Reshaping a minibinder for a DUF4304 protein

The starting design is a 72-residue helical minibinder set against a DUF4304 domain-containing protein from Nonomuraea muscovyensis.

Target sequence, possibly one domain of the protein: MTGAPETWERLARSLRGDLPGRWTLRGPGSHPFLVREPVAWTIAWVGHRRRGSHGTLSAGVLPLVEPFTGWHLEYGTVMDDVVGGPRTLDLDSPEALGVARAFVLGHALEILGHWSLERIAETAEARFAARPDDPRGSGWTVLPGCRVVLATGSPEEAARRLAGPDPEDREYYGGLANAWRAGGREAALRFLRRHRDDVLRGEQVDRARS

Starting binder: MRRRRRRRSRRSRRDEYFLRKLQRFVQAFLQAIENGMTPEEIEEFRKYLRNRFWDFPGFDDLFELFLALLLL

Structure prediction before any mutation:
């Protein structure tokens, strides 16, 4: 082996040139995420994460209508989901770019295209209807924000249920409900934009620097 | 530069929020087991936890502990 192993950042830059649309690197400089631009109410992303002695590729759509808790896979996929494909990616392998390219072009882009904000909202509506009293808000934590952004209804009932004792939940969901009560959709949308813009400017999401 | 010497409150706040949220989900899971959650429901909840908490430091260790609790 003569060359230095490729890091995810270098591999992501190579992938960027092969993908349709415009992609940037965002997130922490040491572990950036490949993100499809422009960003509005969702982030379509591809990332790599080391798991023990191996790594894996993942991709997902991150809705910006709830408190940020990381680049989660609720609307996403991992290499394990590809039948017959590799389950891990060794960034030190000469095959790394080919494996990554196959994952993204052959699978991830389809998943990223599937999860529009509208689809996420539809899923959340169904989950809320089935289990409105779930104390975790499993699968419908995005619902209040989705209703405001998509103009499909009031955020108040779902936000009230999510604004439990946790201070962050109270601040976000309680604040959203209060904004709606005080000034309707326009006020609620301003609330959501402020929080979204704070996330986009944060070190965990801001554009990686080269 | 003094960036390395200064802890950012937003990052620490996020880590605290993560831990409180995970704790609430573990508590709800344990309650559901006591109330007779089906094997299918257990698997769906396990997938939800993996997907939702995928990106947090230390999750692998917590997830392994959580799986061990499922075998009790």
């Amino acid at each position: 082996m003569t060359g230095a192993p490729e890091t995810w950042e270098r591999l992501a830059r190579s992938l960027r040139g092969d993908l349709p649309g415009r992609w940037t690197l965002r997130g922490p400089g040491s572990h950036p995420f490949l993100v499809r631009e422009p960003v509005a109410w969702t982030i379509a992303w591809v990332g790599h994460r080391r798991r023990g002695s191996h790594g894996t590729l993942s991709a997902g759509v991150l809705p910006l209508v709830e408190p940020f808790t990381g680049w989660h896979l609720e609307y996403g996929t991992v290499m394990d989901d590809v039948v017959g494909g590799p389950r891990t990616l060794d960034l030190d392998s000469p095959e790394a770019l080919g494996v990554a390219r196959a994952f993204v072009l052959g699978h991830a882009l389809e998943i990223l295209g599937h999860w529009s904000l509208e689809r996420i909202a539809e899923t959340a509506e169904a989950r809320f209807a089935a289990r409105p009293d779930d104390p975790r808000g499993s699968g419908w934590t995005v619902l209040p924000g989705c209703r405001v952004v998509l103009a499909t209804g009031s955020p108040e009932e779902a936000a009230r249920r999510l604004a439990g004792p946790d201070p962050e939940d109270r601040e976000y969901y309680g604040g959203l409900a209060n904004a709606w009560r005080a000034g309707g959709r326009e006020a609620a949308l301003r609330f959501l934009r402020r929080h979204r813009d704070d996330v986009l400017r944060g070190e965990q999401v801001d554009r990686a620097r080269s | 530069m003094r960036r390395r010497r200064r802890r950012r409150s937003r990052r620490s706040r996020r880590d605290e929020y993560f831990l409180r949220k995970l704790q609430r989900f573990v508590q709800a899971f344990l309650q559901a087991i006591e109330n007779g959650m089906t094997p299918e429901e257990i698997e769906e909840f396990r997938k939800y936890l993996r997907n939702r908490f995928w990106d947090f430091p230390g999750f692998d260790d917590l997830f392994e502990l959580f799986l061990a609790l499922l075998l009790l």

The binder's first helix lies along an acidic stretch of the target, around Asp166, Glu168 and Asp169. Its second helix and the following loop meet the target's Trp71 to Glu74 segment and the strand carrying Arg49. All structures and binding effects here come from computed models, not measurements. Each round makes replacements in the parent sequence, the best binder so far, and is compared with it.

Can leucine stand in for the binder's Phe45, a second-helix residue with no steady target contact? Phe45 to Leu ranks far lower, and the model cannot place the binder reliably. No lost contact explains this, though the ring may support the binder's own fold.

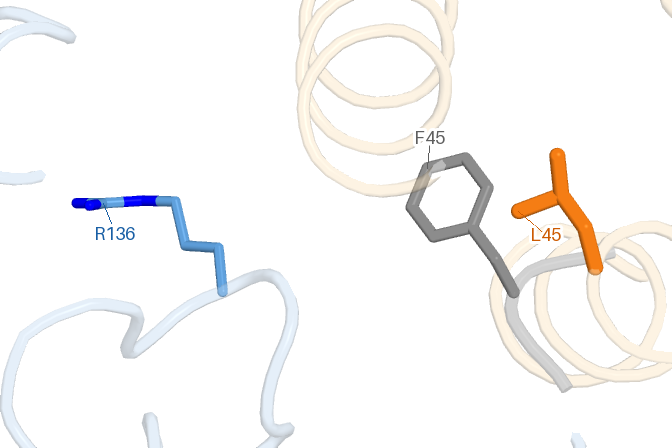
Phe45 to Leu near target Arg136, with the old side chain gray, the new one orange and target residues blue. Only one of the repeated predictions is pictured each time, with dashes for its possible hydrogen bonds; the description keeps to bonds found in a majority of the models.

What about Phe45 to Trp at the same position? Predicted affinity is higher, and this becomes the parent sequence. The tryptophan only grazes target Arg136, while the binder's Lys21 gains a salt bridge to target Asp169. The benefit may therefore be indirect.

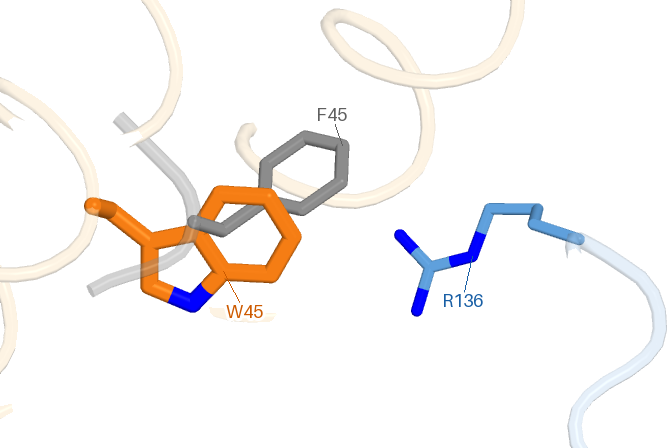
Phe45 to Trp beside target Arg136.

What happens with Arg50 to Tyr and Arg52 to Ser? These second-helix arginines form salt bridges, the first with target Asp81 and the second with target Glu66 and Glu74. The pair ranks lower. Tyr50 rests against target Leu73 and Ser52 just brushes target His72. Losing charge pairs is a plausible cost, though neither replacement can be blamed alone.

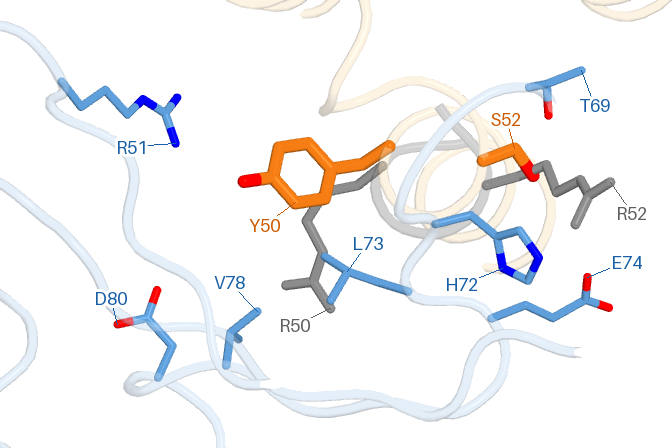
Arg52 to Ser and Arg50 to Tyr, with target residues including His72, Leu73 and Glu74.

How do Tyr17 to Asn, Phe25 to Asp, Arg50 to Gln and Asn51 to Leu fare together? On the first helix, Tyr17 nestles between the target's Pro67 loop and acidic stretch, and Phe25 touches target Arg136. Arg50 pairs with target Asp81, and Asn51 makes a backbone hydrogen bond with target Leu73. The combination is predicted to weaken binding. The binder shifts, Asp25 pairs with Arg136 and Leu51 keeps the backbone bond, but Asn17 and Gln50 hold nothing steadily, which may outweigh the gain.

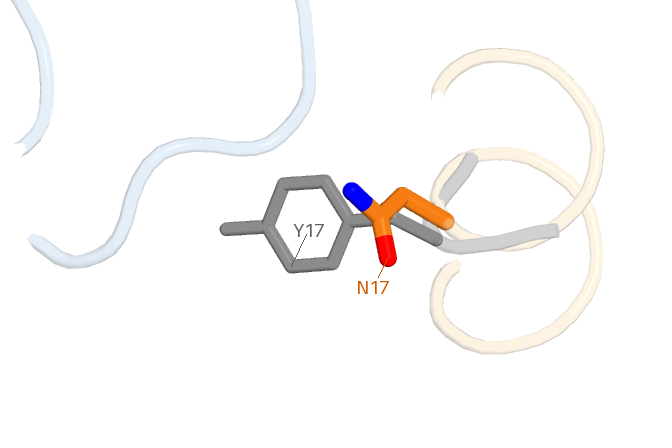
Tyr17 to Asn, with the old binder laid onto the new pose and no target residue close enough to draw.

What comes of Arg10 to Trp with Arg52 to Gln? Arg10, on the first helix, has no steady partner, while Arg52 bridges target Glu66 and Glu74. The design ranks higher, and both replacements are kept. Trp10 settles against target Phe68, Val199 and Gly202 and hydrogen-bonds to Glu203, whereas Gln52 has only a hydrogen bond to Glu74. Covering that largely nonpolar patch is the likelier source of the gain, though it is not tested separately.

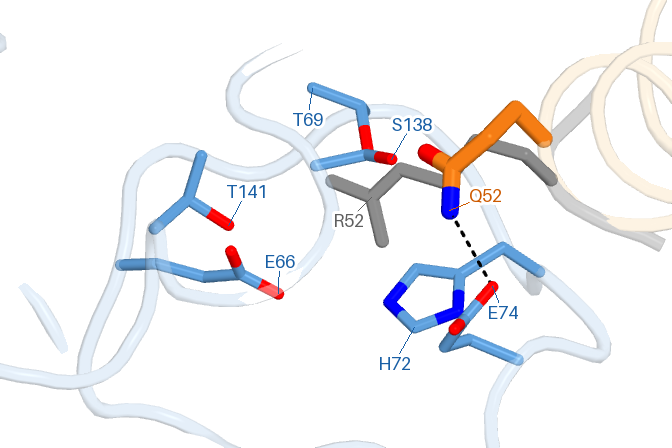
Arg52 to Gln, with target residues including Glu66, His72 and Glu74.

What if Glu41 to Asp, Trp45 to Phe, Gln52 to Arg and Asp55 to Phe arrive together? Glu41, on the second helix, has no steady contact. Trp45 touches target Arg136, Gln52 bonds to target Glu74, and the loop residue Asp55 lies against target Gly70 and Trp71. The set is predicted to strengthen binding and becomes the parent sequence. Phe55 fits among the target's Phe33, Trp45, Arg49 and Trp71, and Arg52 recovers its salt bridges. Either could help, while Asp41 and Phe45 make no lasting contact.

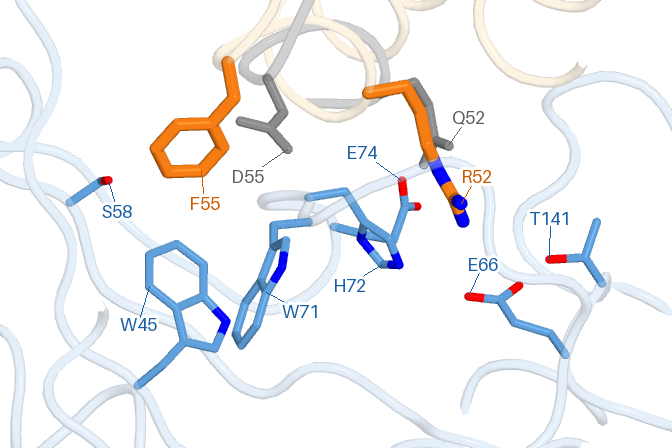
Asp55 to Phe and Gln52 to Arg, with target residues including Trp45, Trp71, Glu66 and Glu74.

Does isoleucine suit two polar contact sites, through Tyr17 to Ile and Arg52 to Ile? Tyr17 spans target Pro67 to Thr69 and hydrogen-bonds to Asp169, while Arg52 pairs with the target's glutamates. Predicted affinity is far lower. Ile17 touches only target Glu168 and Ile52 has no steady partner, probably because isoleucine lacks both the reach and the polar tip.

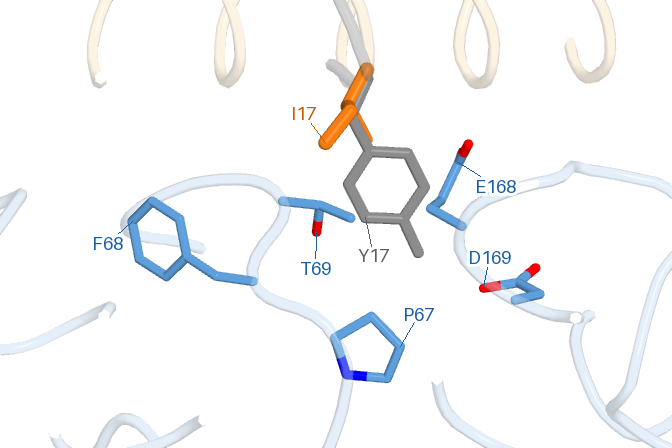
Tyr17 to Ile, with target Pro67, Phe68, Thr69, Glu168 and Asp169.

Does Glu44 to Asp matter, shortening a second-helix residue that pairs with target Arg131? The ranking hardly moves, and the parent sequence stays. Aspartate makes the same salt bridge, so either length seems to reach.

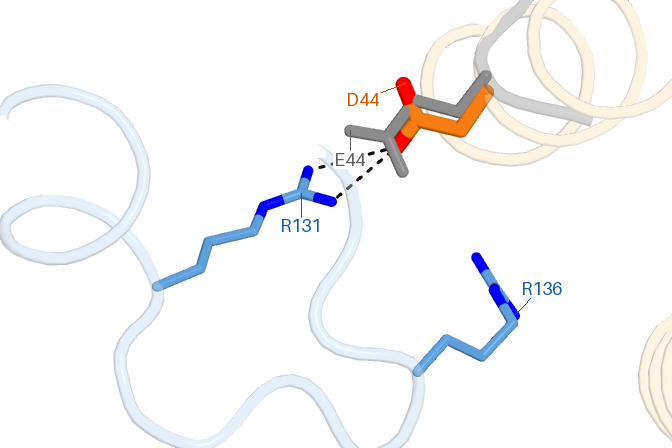
Glu44 to Asp, with target Arg131 and Arg136.

What does Phe55 to Glu do to the ring's seat among target Phe33, Trp45, Arg49 and Trp71? It is predicted to weaken binding sharply. Glutamate keeps only the Trp71 contact and forms no salt bridge with Arg49. This aromatic cluster appears to favor a broad nonpolar surface over a charge.

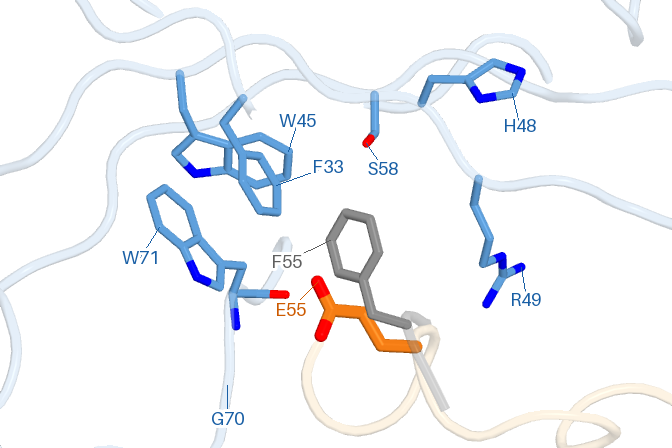
Phe55 to Glu, with target residues including Phe33, Trp45, Arg49 and Trp71.

How does added positive charge fare, with Tyr17 to Arg and Asn51 to Arg? Tyr17 bonds to target Asp169 and leans on the Pro67 loop, while Asn51 lies along target Leu73 and Glu74. This design ranks far lower. Arg17 pairs with target Glu168 and bonds to the Phe68 backbone but loses most of the ring's packing, and Arg51 keeps the backbone bond to Leu73. Either replacement could be responsible.

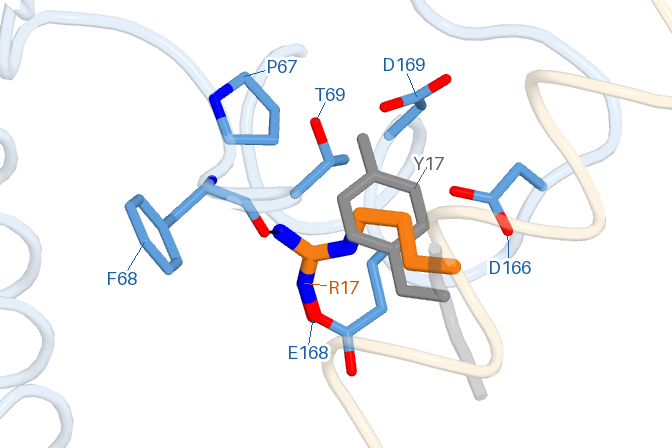
Tyr17 to Arg, with target residues including Phe68, Glu168 and Asp169.

What follows from Arg52 to Gln with Phe59 to Glu? Arg52 holds target Glu66 and Glu74, and Phe59, on the third helix, only skims target Arg49. Predicted affinity is lower. Gln52 is again left with a hydrogen bond to Glu74, and Glu59 finds no partner. The lost salt bridges may matter, but so may the ring's role within the binder.

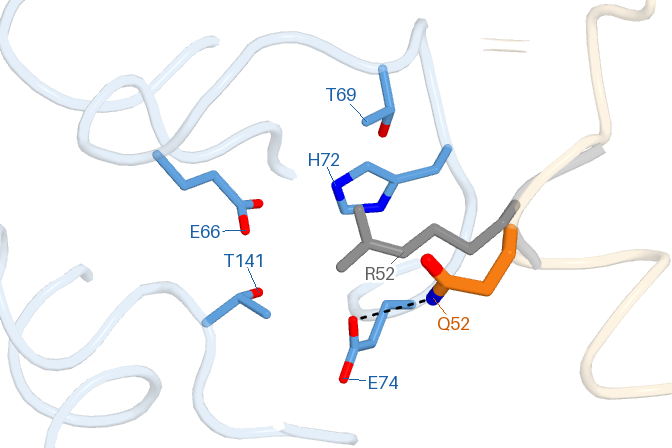
Arg52 to Gln, with target residues including Glu66, His72 and Glu74.

What about Glu44 to Asn, removing the charge that pairs with target Arg131? Predicted affinity is about the same, and the parent sequence is retained. Asparagine scarcely reaches Arg131, suggesting that this salt bridge contributes little.

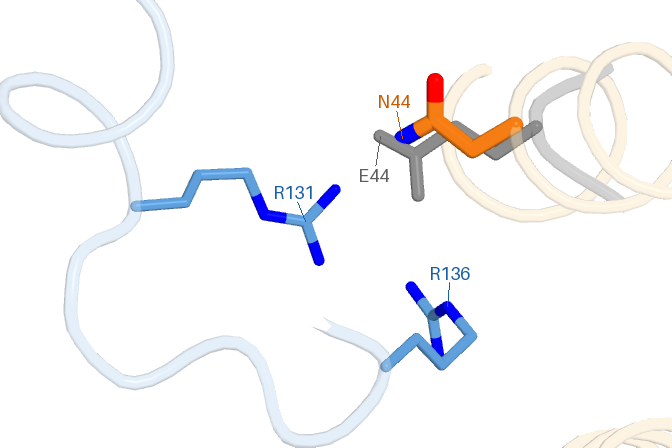
Glu44 to Asn, with target Arg131 and Arg136.

How does Arg14 to Ile play out on the first helix, where the arginine touches target Phe68 and pairs with Glu203? It ranks about level and is not kept. Isoleucine preserves the Phe68 contact, and the binder's Arg11 takes over the salt bridge, which may compensate.

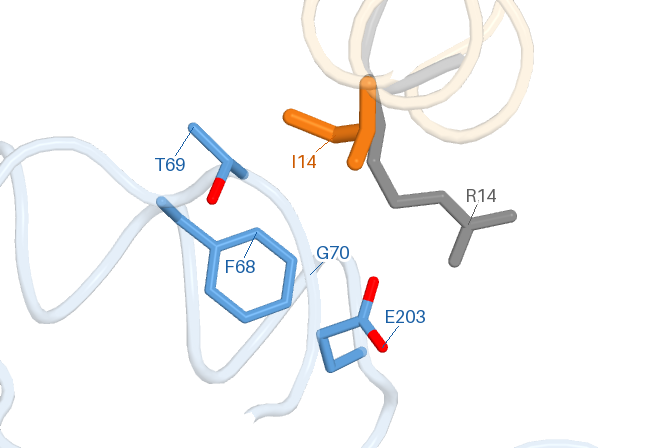
Arg14 to Ile, with target residues including Phe68 and Glu203.

Can Phe55 to Val put a smaller nonpolar group into the target's aromatic cluster? The design ranks lower. Val55 makes only a backbone hydrogen bond to target Arg49 and leaves the rings untouched, so being nonpolar seems insufficient without the size.

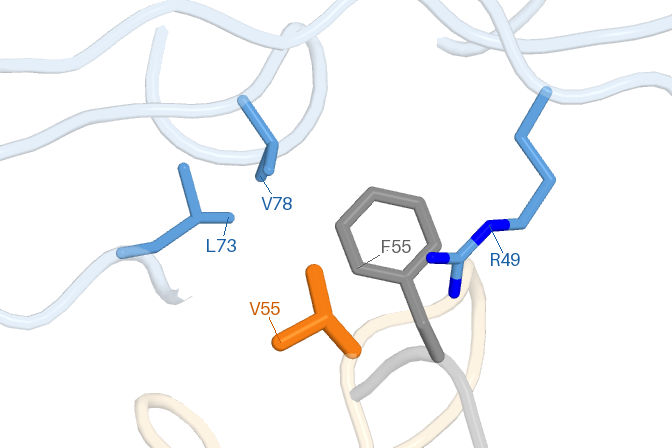
Phe55 to Val, with the old binder laid onto the new pose, beside target Arg49, Leu73 and Val78.

And can Phe55 to Trp put a larger group into that cluster? Predicted affinity is essentially unchanged, so phenylalanine stays. Tryptophan keeps the same partners, adds target Gly47 and His48, and hydrogen-bonds to the Trp71 backbone. The site apparently accepts either ring without rewarding the extra contact.

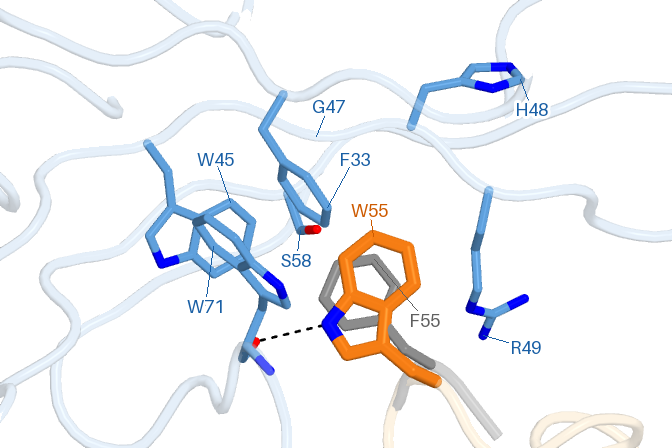
Phe55 to Trp, with target residues including Phe33, Trp45, His48 and Trp71.

Does Asp60 to Glu alter the third helix's salt bridge with target Arg49? It ranks about the same, leaving the parent sequence in place. The bridge persists, presumably because flexible side chains absorb the extra length.

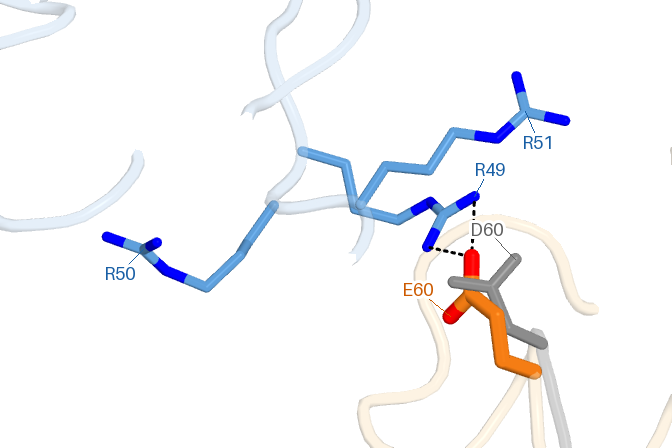
Asp60 to Glu, with target Arg49, Arg50 and Arg51.

What does Asn51 to Arg do alone, where asparagine rests against target Leu73 and Glu74 and bonds to Leu73 through its backbone? Predicted affinity is much lower. Arginine keeps those contacts and even adds a salt bridge to Glu74, so the local contacts do not explain the drop. The binder's Trp10 and Arg20 lose some contacts, hinting at a wider disturbance. This replacement could account for much of the earlier loss alongside Tyr17 to Arg.

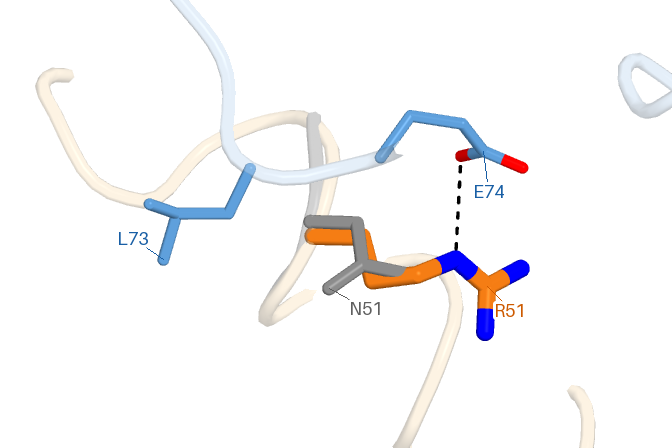
Asn51 to Arg, with target Leu73 and Glu74.

The best design overall is the parent sequence from the sixth round. It ranks far higher than the start, has a confidently predicted interface, and differs only by Arg10 to Trp, Glu41 to Asp and Asp55 to Phe.

Final binder: MRRRRRRRSWRSRRDEYFLRKLQRFVQAFLQAIENGMTPEDIEEFRKYLRNRFWFFPGFDDLFELFLALLLL

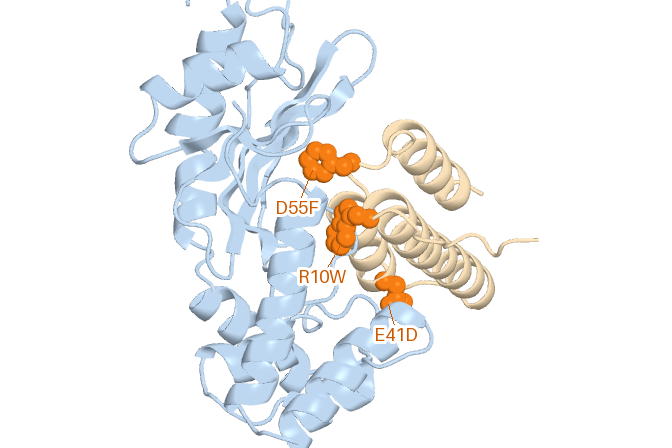
The final complex, with the target pale blue, the binder pale orange and side chains that differ from the start as orange spheres.

For this target, the predictions favor aromatic anchors supported by charge pairs. The clearest preference is phenylalanine or tryptophan at binder position 55, against the target's Phe33, Trp45 and Trp71. Binder Trp10 covers the target's Phe68 and Val199 patch, and Tyr17 links the Pro67 loop to Asp169, though both are tested only in combinations. Binder Trp54, never varied, lies against target Arg49, Leu73 and Val78.

Around these anchors, the favored design sets its Arg20, Lys21 and Arg24 against the target's acidic stretch, and its Arg50 and Arg52 against target Asp81, Glu66 and Glu74. It keeps asparagine at position 51, while positions 14, 44 and 60 tolerate the replacements tried. The predictions argue against glutamate or valine at 55, leucine in place of the ring at 45, and arginine at 51, even though that arginine offers another salt bridge.